The target is a bacterial SWIM zinc finger family protein, or possibly one domain of it.

Target sequence: MDLMTFIGKSSEANIGKAIREFSFRPPRVEIVEERENLVKAYVSTSEGGNFAVMLSEDTASCGCRDNFQKGEICKHILVLVFHLIKERNP

Starting antibody Fv, numbered sequentially along each chain: VH: QVQLVESGGGVVQPGRSLRLSCAASGFTVSKNVMHWVRQAPGKGLEWVALIFFTESLKYYSDSVKGRFTISRDNSKNTLYLQLKSLRPDDTAVYYCVGPGFGPNGILEDHWGQGTLVTVSS VL: DIQMTQSPSSLSASIGDRVTITCRASRHIGKFLNWYQHKPGRAPKLLIYETSRLQAGVPSRFSGSGSGTDFTFTISSLQPEDFATYYCQQFMDYAPAFGGGTKVDIK

All structures and outcomes here are predictions from a structural model, plausible but untested by experiment.

The first trial, VH L107I in CDR-H3, left predicted affinity essentially unchanged. Leucine lay against the target's F24, and isoleucine, equally large and hydrophobic, did the same. The starting design remained the baseline.

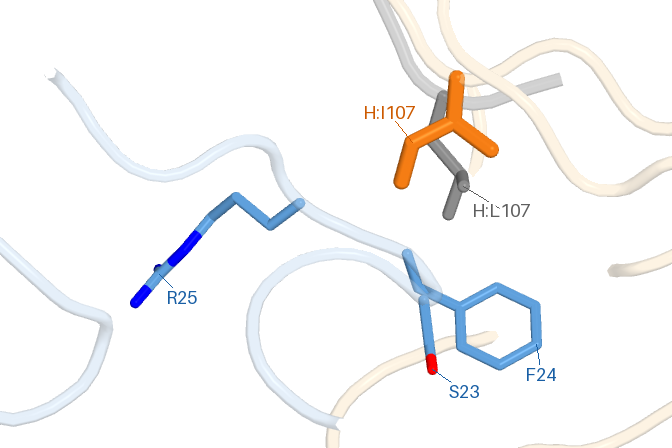
VH L107I near target S23, F24 and R25, with the old side chain gray, the new one orange and target residues blue. Dashes in these pictures mark polar contacts in a single prediction; the text follows the consensus of the predictions, so the two can differ.

VH F101L, also in CDR-H3, ranked level with the baseline and was not kept. Phenylalanine had spanned the target's F22, F24, R25 and P26, whereas leucine reached only P26. The ring's wider coverage apparently added little in this design.

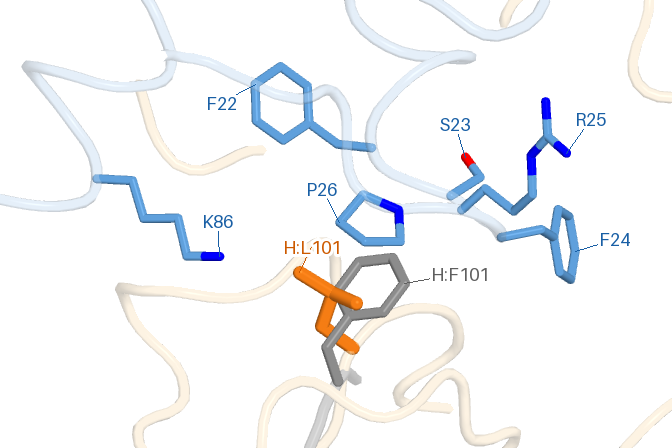
VH F101L with target F22 through P26 and K86.

With VH F52S in CDR-H2, predicted affinity decreased, and the change was dropped. The phenylalanine had nestled among the target's I19, F22 and F82, while serine only grazed I19 and F82. VH V33 and VH L57 picked up contacts with target I19 and I7, but these probably could not replace a large ring on a hydrophobic patch.

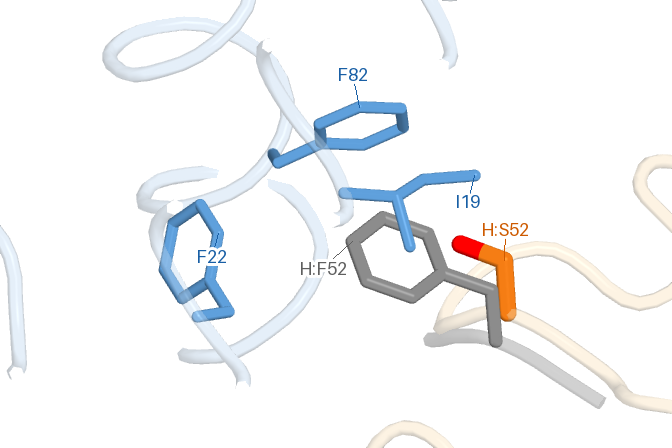
VH F52S with target I19, F22 and F82.

VH S30L+VL F91L was predicted to bind worse and was discarded. In CDR-H1, serine had hydrogen-bonded to the target's N89 and P90, whereas leucine simply rested against N89. In CDR-L3, the smaller leucine kept target F24 but lost R20. VH F53 also lost its backbone hydrogen bond to N89. Either change could have been responsible.

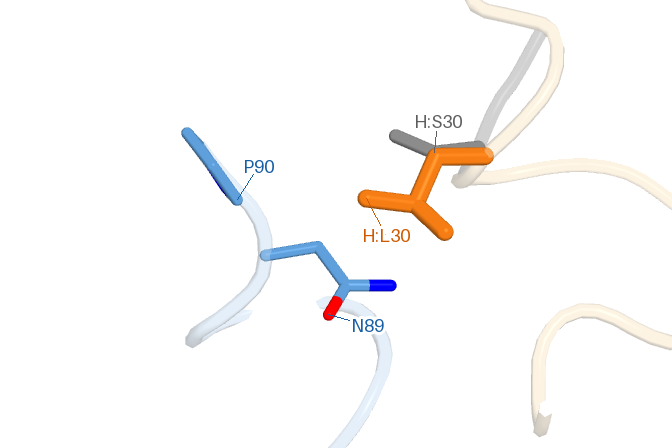
VH S30L with target N89 and P90.

VL F91Y increased predicted affinity and became the baseline. Tyrosine preserved the ring's contacts with the target's R20 and F24, and VH P99 now met F24 as well. The added hydroxyl had no evident hydrogen-bond partner on the target, so the benefit may have come from a snugger fit around F24.

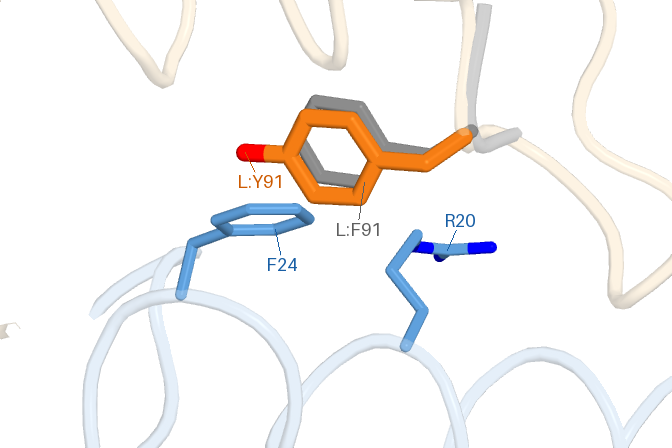
VL F91Y with target R20 and F24.

On this baseline, VH L107I ranked worse and was set aside. Isoleucine kept the target's F24 and reached R25, but VH P99 and VL Y49 both lost touch with F24. Isoleucine branches closer to the backbone than leucine, a shape that may have been harder to accommodate once VL Y91 was present.

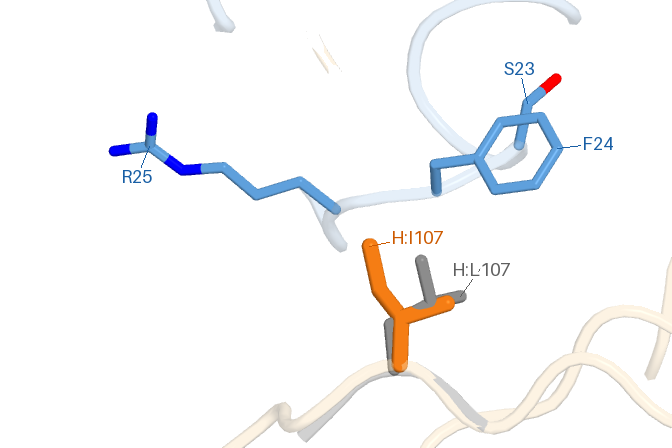
VH L107I with target S23, F24 and R25.

Predicted affinity fell sharply with VH F53H in CDR-H2, so the baseline stood. Phenylalanine had lain against the target's F22, F82 and K86, with a backbone hydrogen bond to N89. With histidine, the model could not place the antibody reliably. A smaller, more polar ring was presumably a poor match for this largely nonpolar surface.

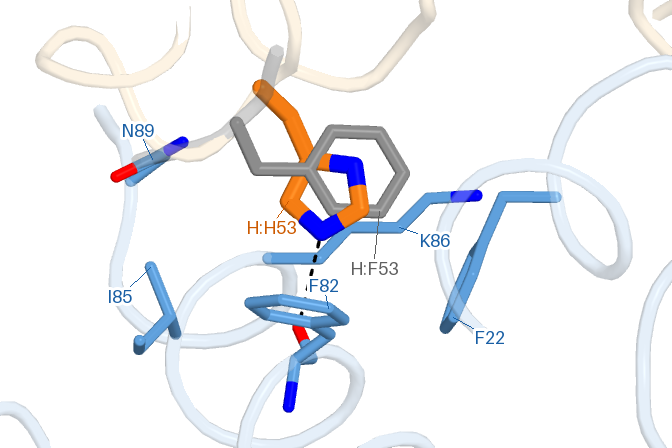
VH F53H with target F22, F82, I85, K86 and N89.

VH F52Y+VL Y49R ranked far worse and was not retained. It added a hydroxyl at the patch formed by the target's I19, F22 and F82, and replaced a framework ring beside target F24 with a positive charge. Both could have disturbed hydrophobic packing, but no dependable binding arrangement emerged to show how.

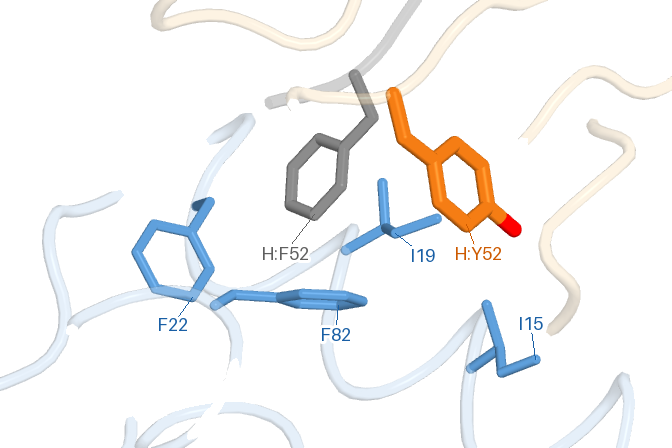
VH F52Y with target I15, I19, F22 and F82.

VL D93R in CDR-L3 was predicted to bind better and joined VL F91Y in the baseline. Aspartate had made no consistent contact, and arginine only brushed the target's A13, which hardly explained the gain. Reversing the charge may have helped at longer range, since the neighboring VL Y94 touched the target's acidic E12.

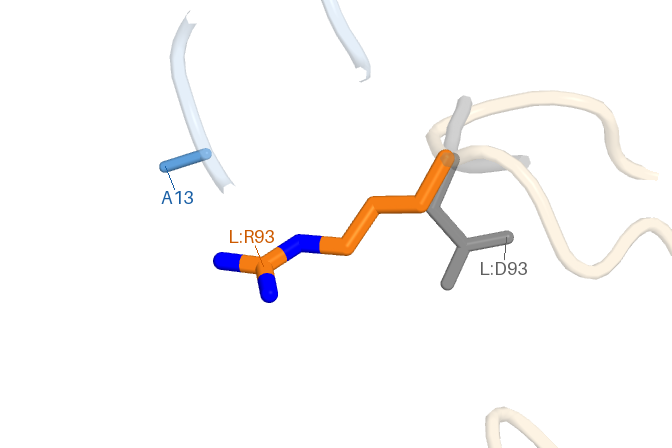
VL D93R with target A13.

VL M92F in CDR-L3 made no appreciable difference to predicted affinity, and methionine stayed. Both residues hydrogen-bonded through the backbone to the target's R20. The ring added packing against R20, while VH T54 lost contact with target I7.

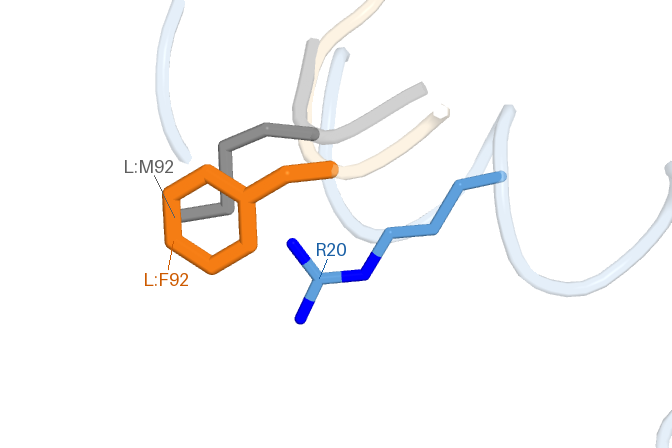
VL M92F with target R20.

VL F32Y+VL Y94P ranked better, and both changes entered the baseline. In CDR-L1, tyrosine kept the packing against the target's R20 and added hydrogen bonds to E21, S46 and E47. In CDR-L3, proline gave up target E12 but stayed against G16. VL K31 also gained contact with S46, and VH L57 with target I15. A hydroxyl reaching polar partners was an appealing explanation, though proline might have helped by stiffening its loop, and neither change was tested alone.

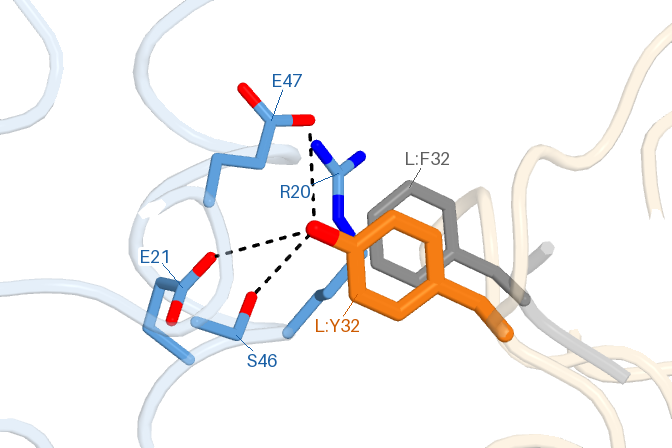
VL F32Y with target R20, E21, S46 and E47.

Applied to this design, VH L107I decreased predicted affinity, so leucine was retained. Isoleucine still met the target's F24, but VL R53 no longer packed against target R25. As before, the cost seemed to lie in small shifts among neighboring residues.

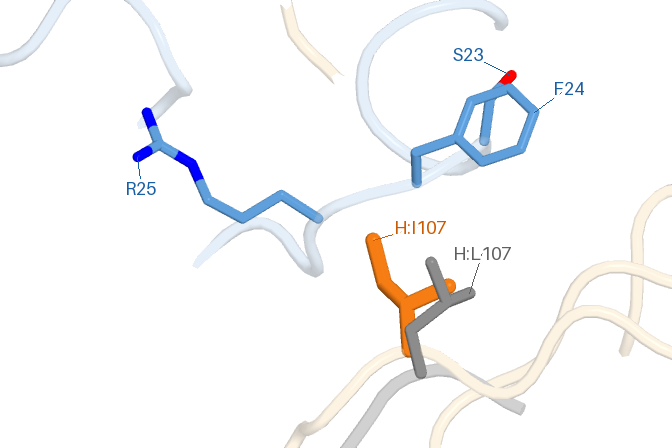
VH L107I with target S23, F24 and R25.

VH L57V in CDR-H2 was predicted to bind much worse and was dropped. Leucine had bridged the target's I15 and F82, while the shorter valine held neither. VH S30 and VH K31 lost contacts with target N89, and VH F101 left F24, as new contacts formed around target R25 and P26. Losing this hydrophobic reach may have let the whole antibody shift.

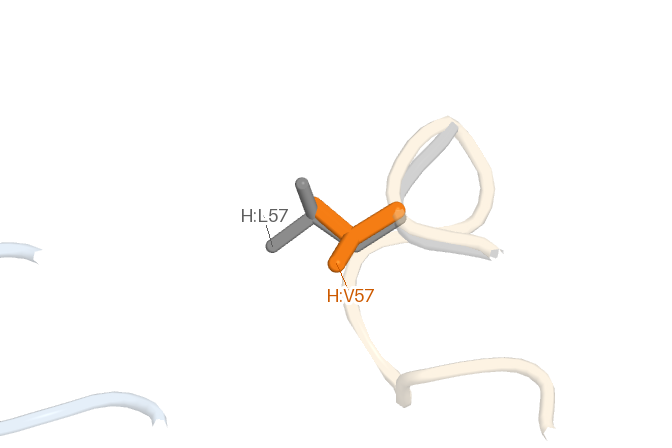
VH L57V, with the old binder laid onto the new pose and no target residue close enough to be drawn.

VL M92F, tried on the current baseline, ranked about the same and was not adopted. The backbone hydrogen bond to the target's R20 persisted, and the ring again leaned on that residue. This time VH T54 gained contact with target I7, so the extra contacts did not translate into a predicted benefit.

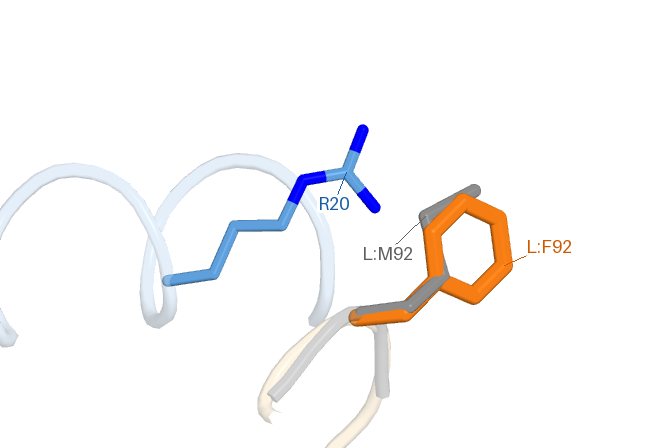
VL M92F with target R20.

VH F52Y+VL M92L brought a large decrease in predicted affinity and was discarded. The tyrosine kept the target's I19 and F22 but lost F82, and VH L57 lost target I15. The new leucine preserved the backbone bond to target R20. VH F52Y had now appeared in two much poorer designs, suggesting that this patch disfavored a hydroxyl, although the change was never isolated.

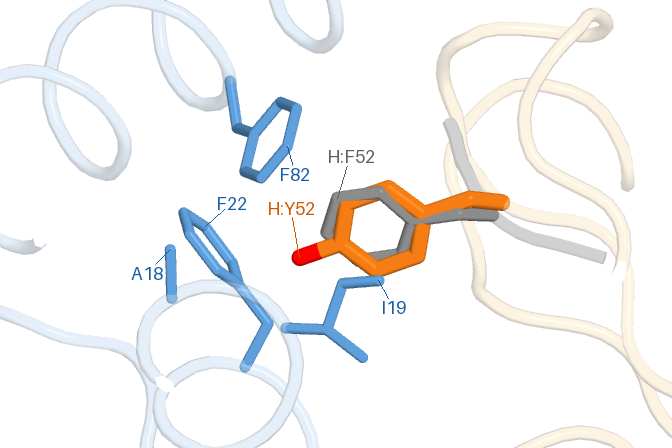
VH F52Y with target A18, I19, F22 and F82.

Predicted affinity held steady with VH G105D+VL M92F, leaving the baseline in place. In CDR-H3, aspartate rested against the target's P26, which glycine had only skimmed, but formed no salt bridge. Phenylalanine again added packing on target R20 alongside the backbone bond.

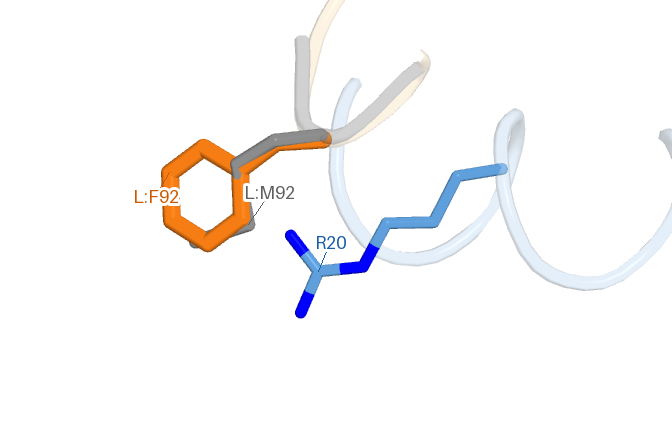
VL M92F with target R20.

VH V33P+VL Y49F ranked alongside the baseline and was not carried forward. In CDR-H1, proline weakened the contact valine had made with the target's F22. In the VL framework, phenylalanine met target F24 just as tyrosine had, suggesting that the ring mattered more there than the hydroxyl.

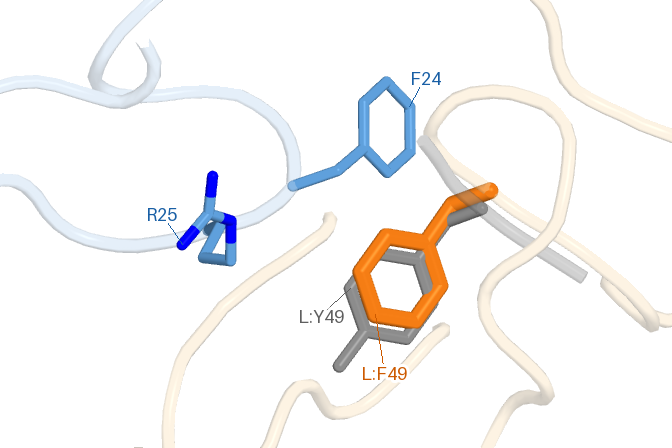
VL Y49F with target F24 and R25.

The best design carried VL F32Y+F91Y+D93R+Y94P with VH unchanged. It ranked far better than the starting antibody, and its interface was modelled with confidence.

Final sequence: VH: QVQLVESGGGVVQPGRSLRLSCAASGFTVSKNVMHWVRQAPGKGLEWVALIFFTESLKYYSDSVKGRFTISRDNSKNTLYLQLKSLRPDDTAVYYCVGPGFGPNGILEDHWGQGTLVTVSS VL: DIQMTQSPSSLSASIGDRVTITCRASRHIGKYLNWYQHKPGRAPKLLIYETSRLQAGVPSRFSGSGSGTDFTFTISSLQPEDFATYYCQQYMRPAPAFGGGTKVDIK

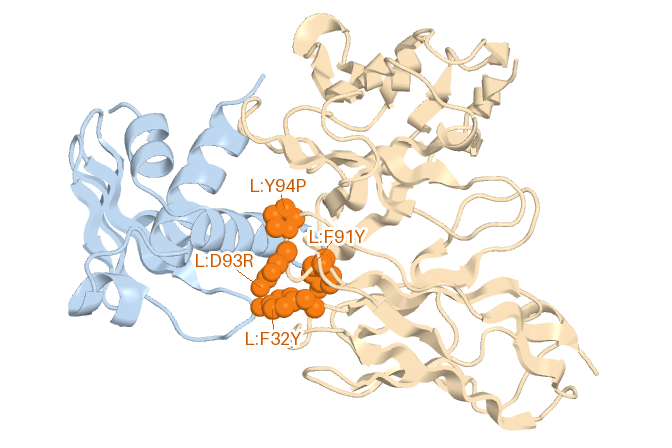
The final complex, with the target pale blue, the binder pale orange and side chains that differ from the start as orange spheres.

The predictions favored large, nonpolar side chains against the target's helical patch of I15, I19, F22 and F82, supplied by VH F52, VH F53 and VH L57. Shorter or more polar replacements there were the changes most worth avoiding. The target's F24 formed another hydrophobic center, best enclosed by tyrosine at VL 91, leucine rather than isoleucine at VH 107, and an aromatic ring at VL 49.

Around these centers, the preferred designs offered polar partners: serine at VH 30 for the target's N89 and P90, and tyrosine at VL 32 for its E21, S46 and E47, the latter assessed only together with proline at VL 94. Arginine was favored over aspartate at VL 93. VL 92, which bonded to target R20 through its backbone, accepted methionine or phenylalanine, and extra packing there brought no predicted gain.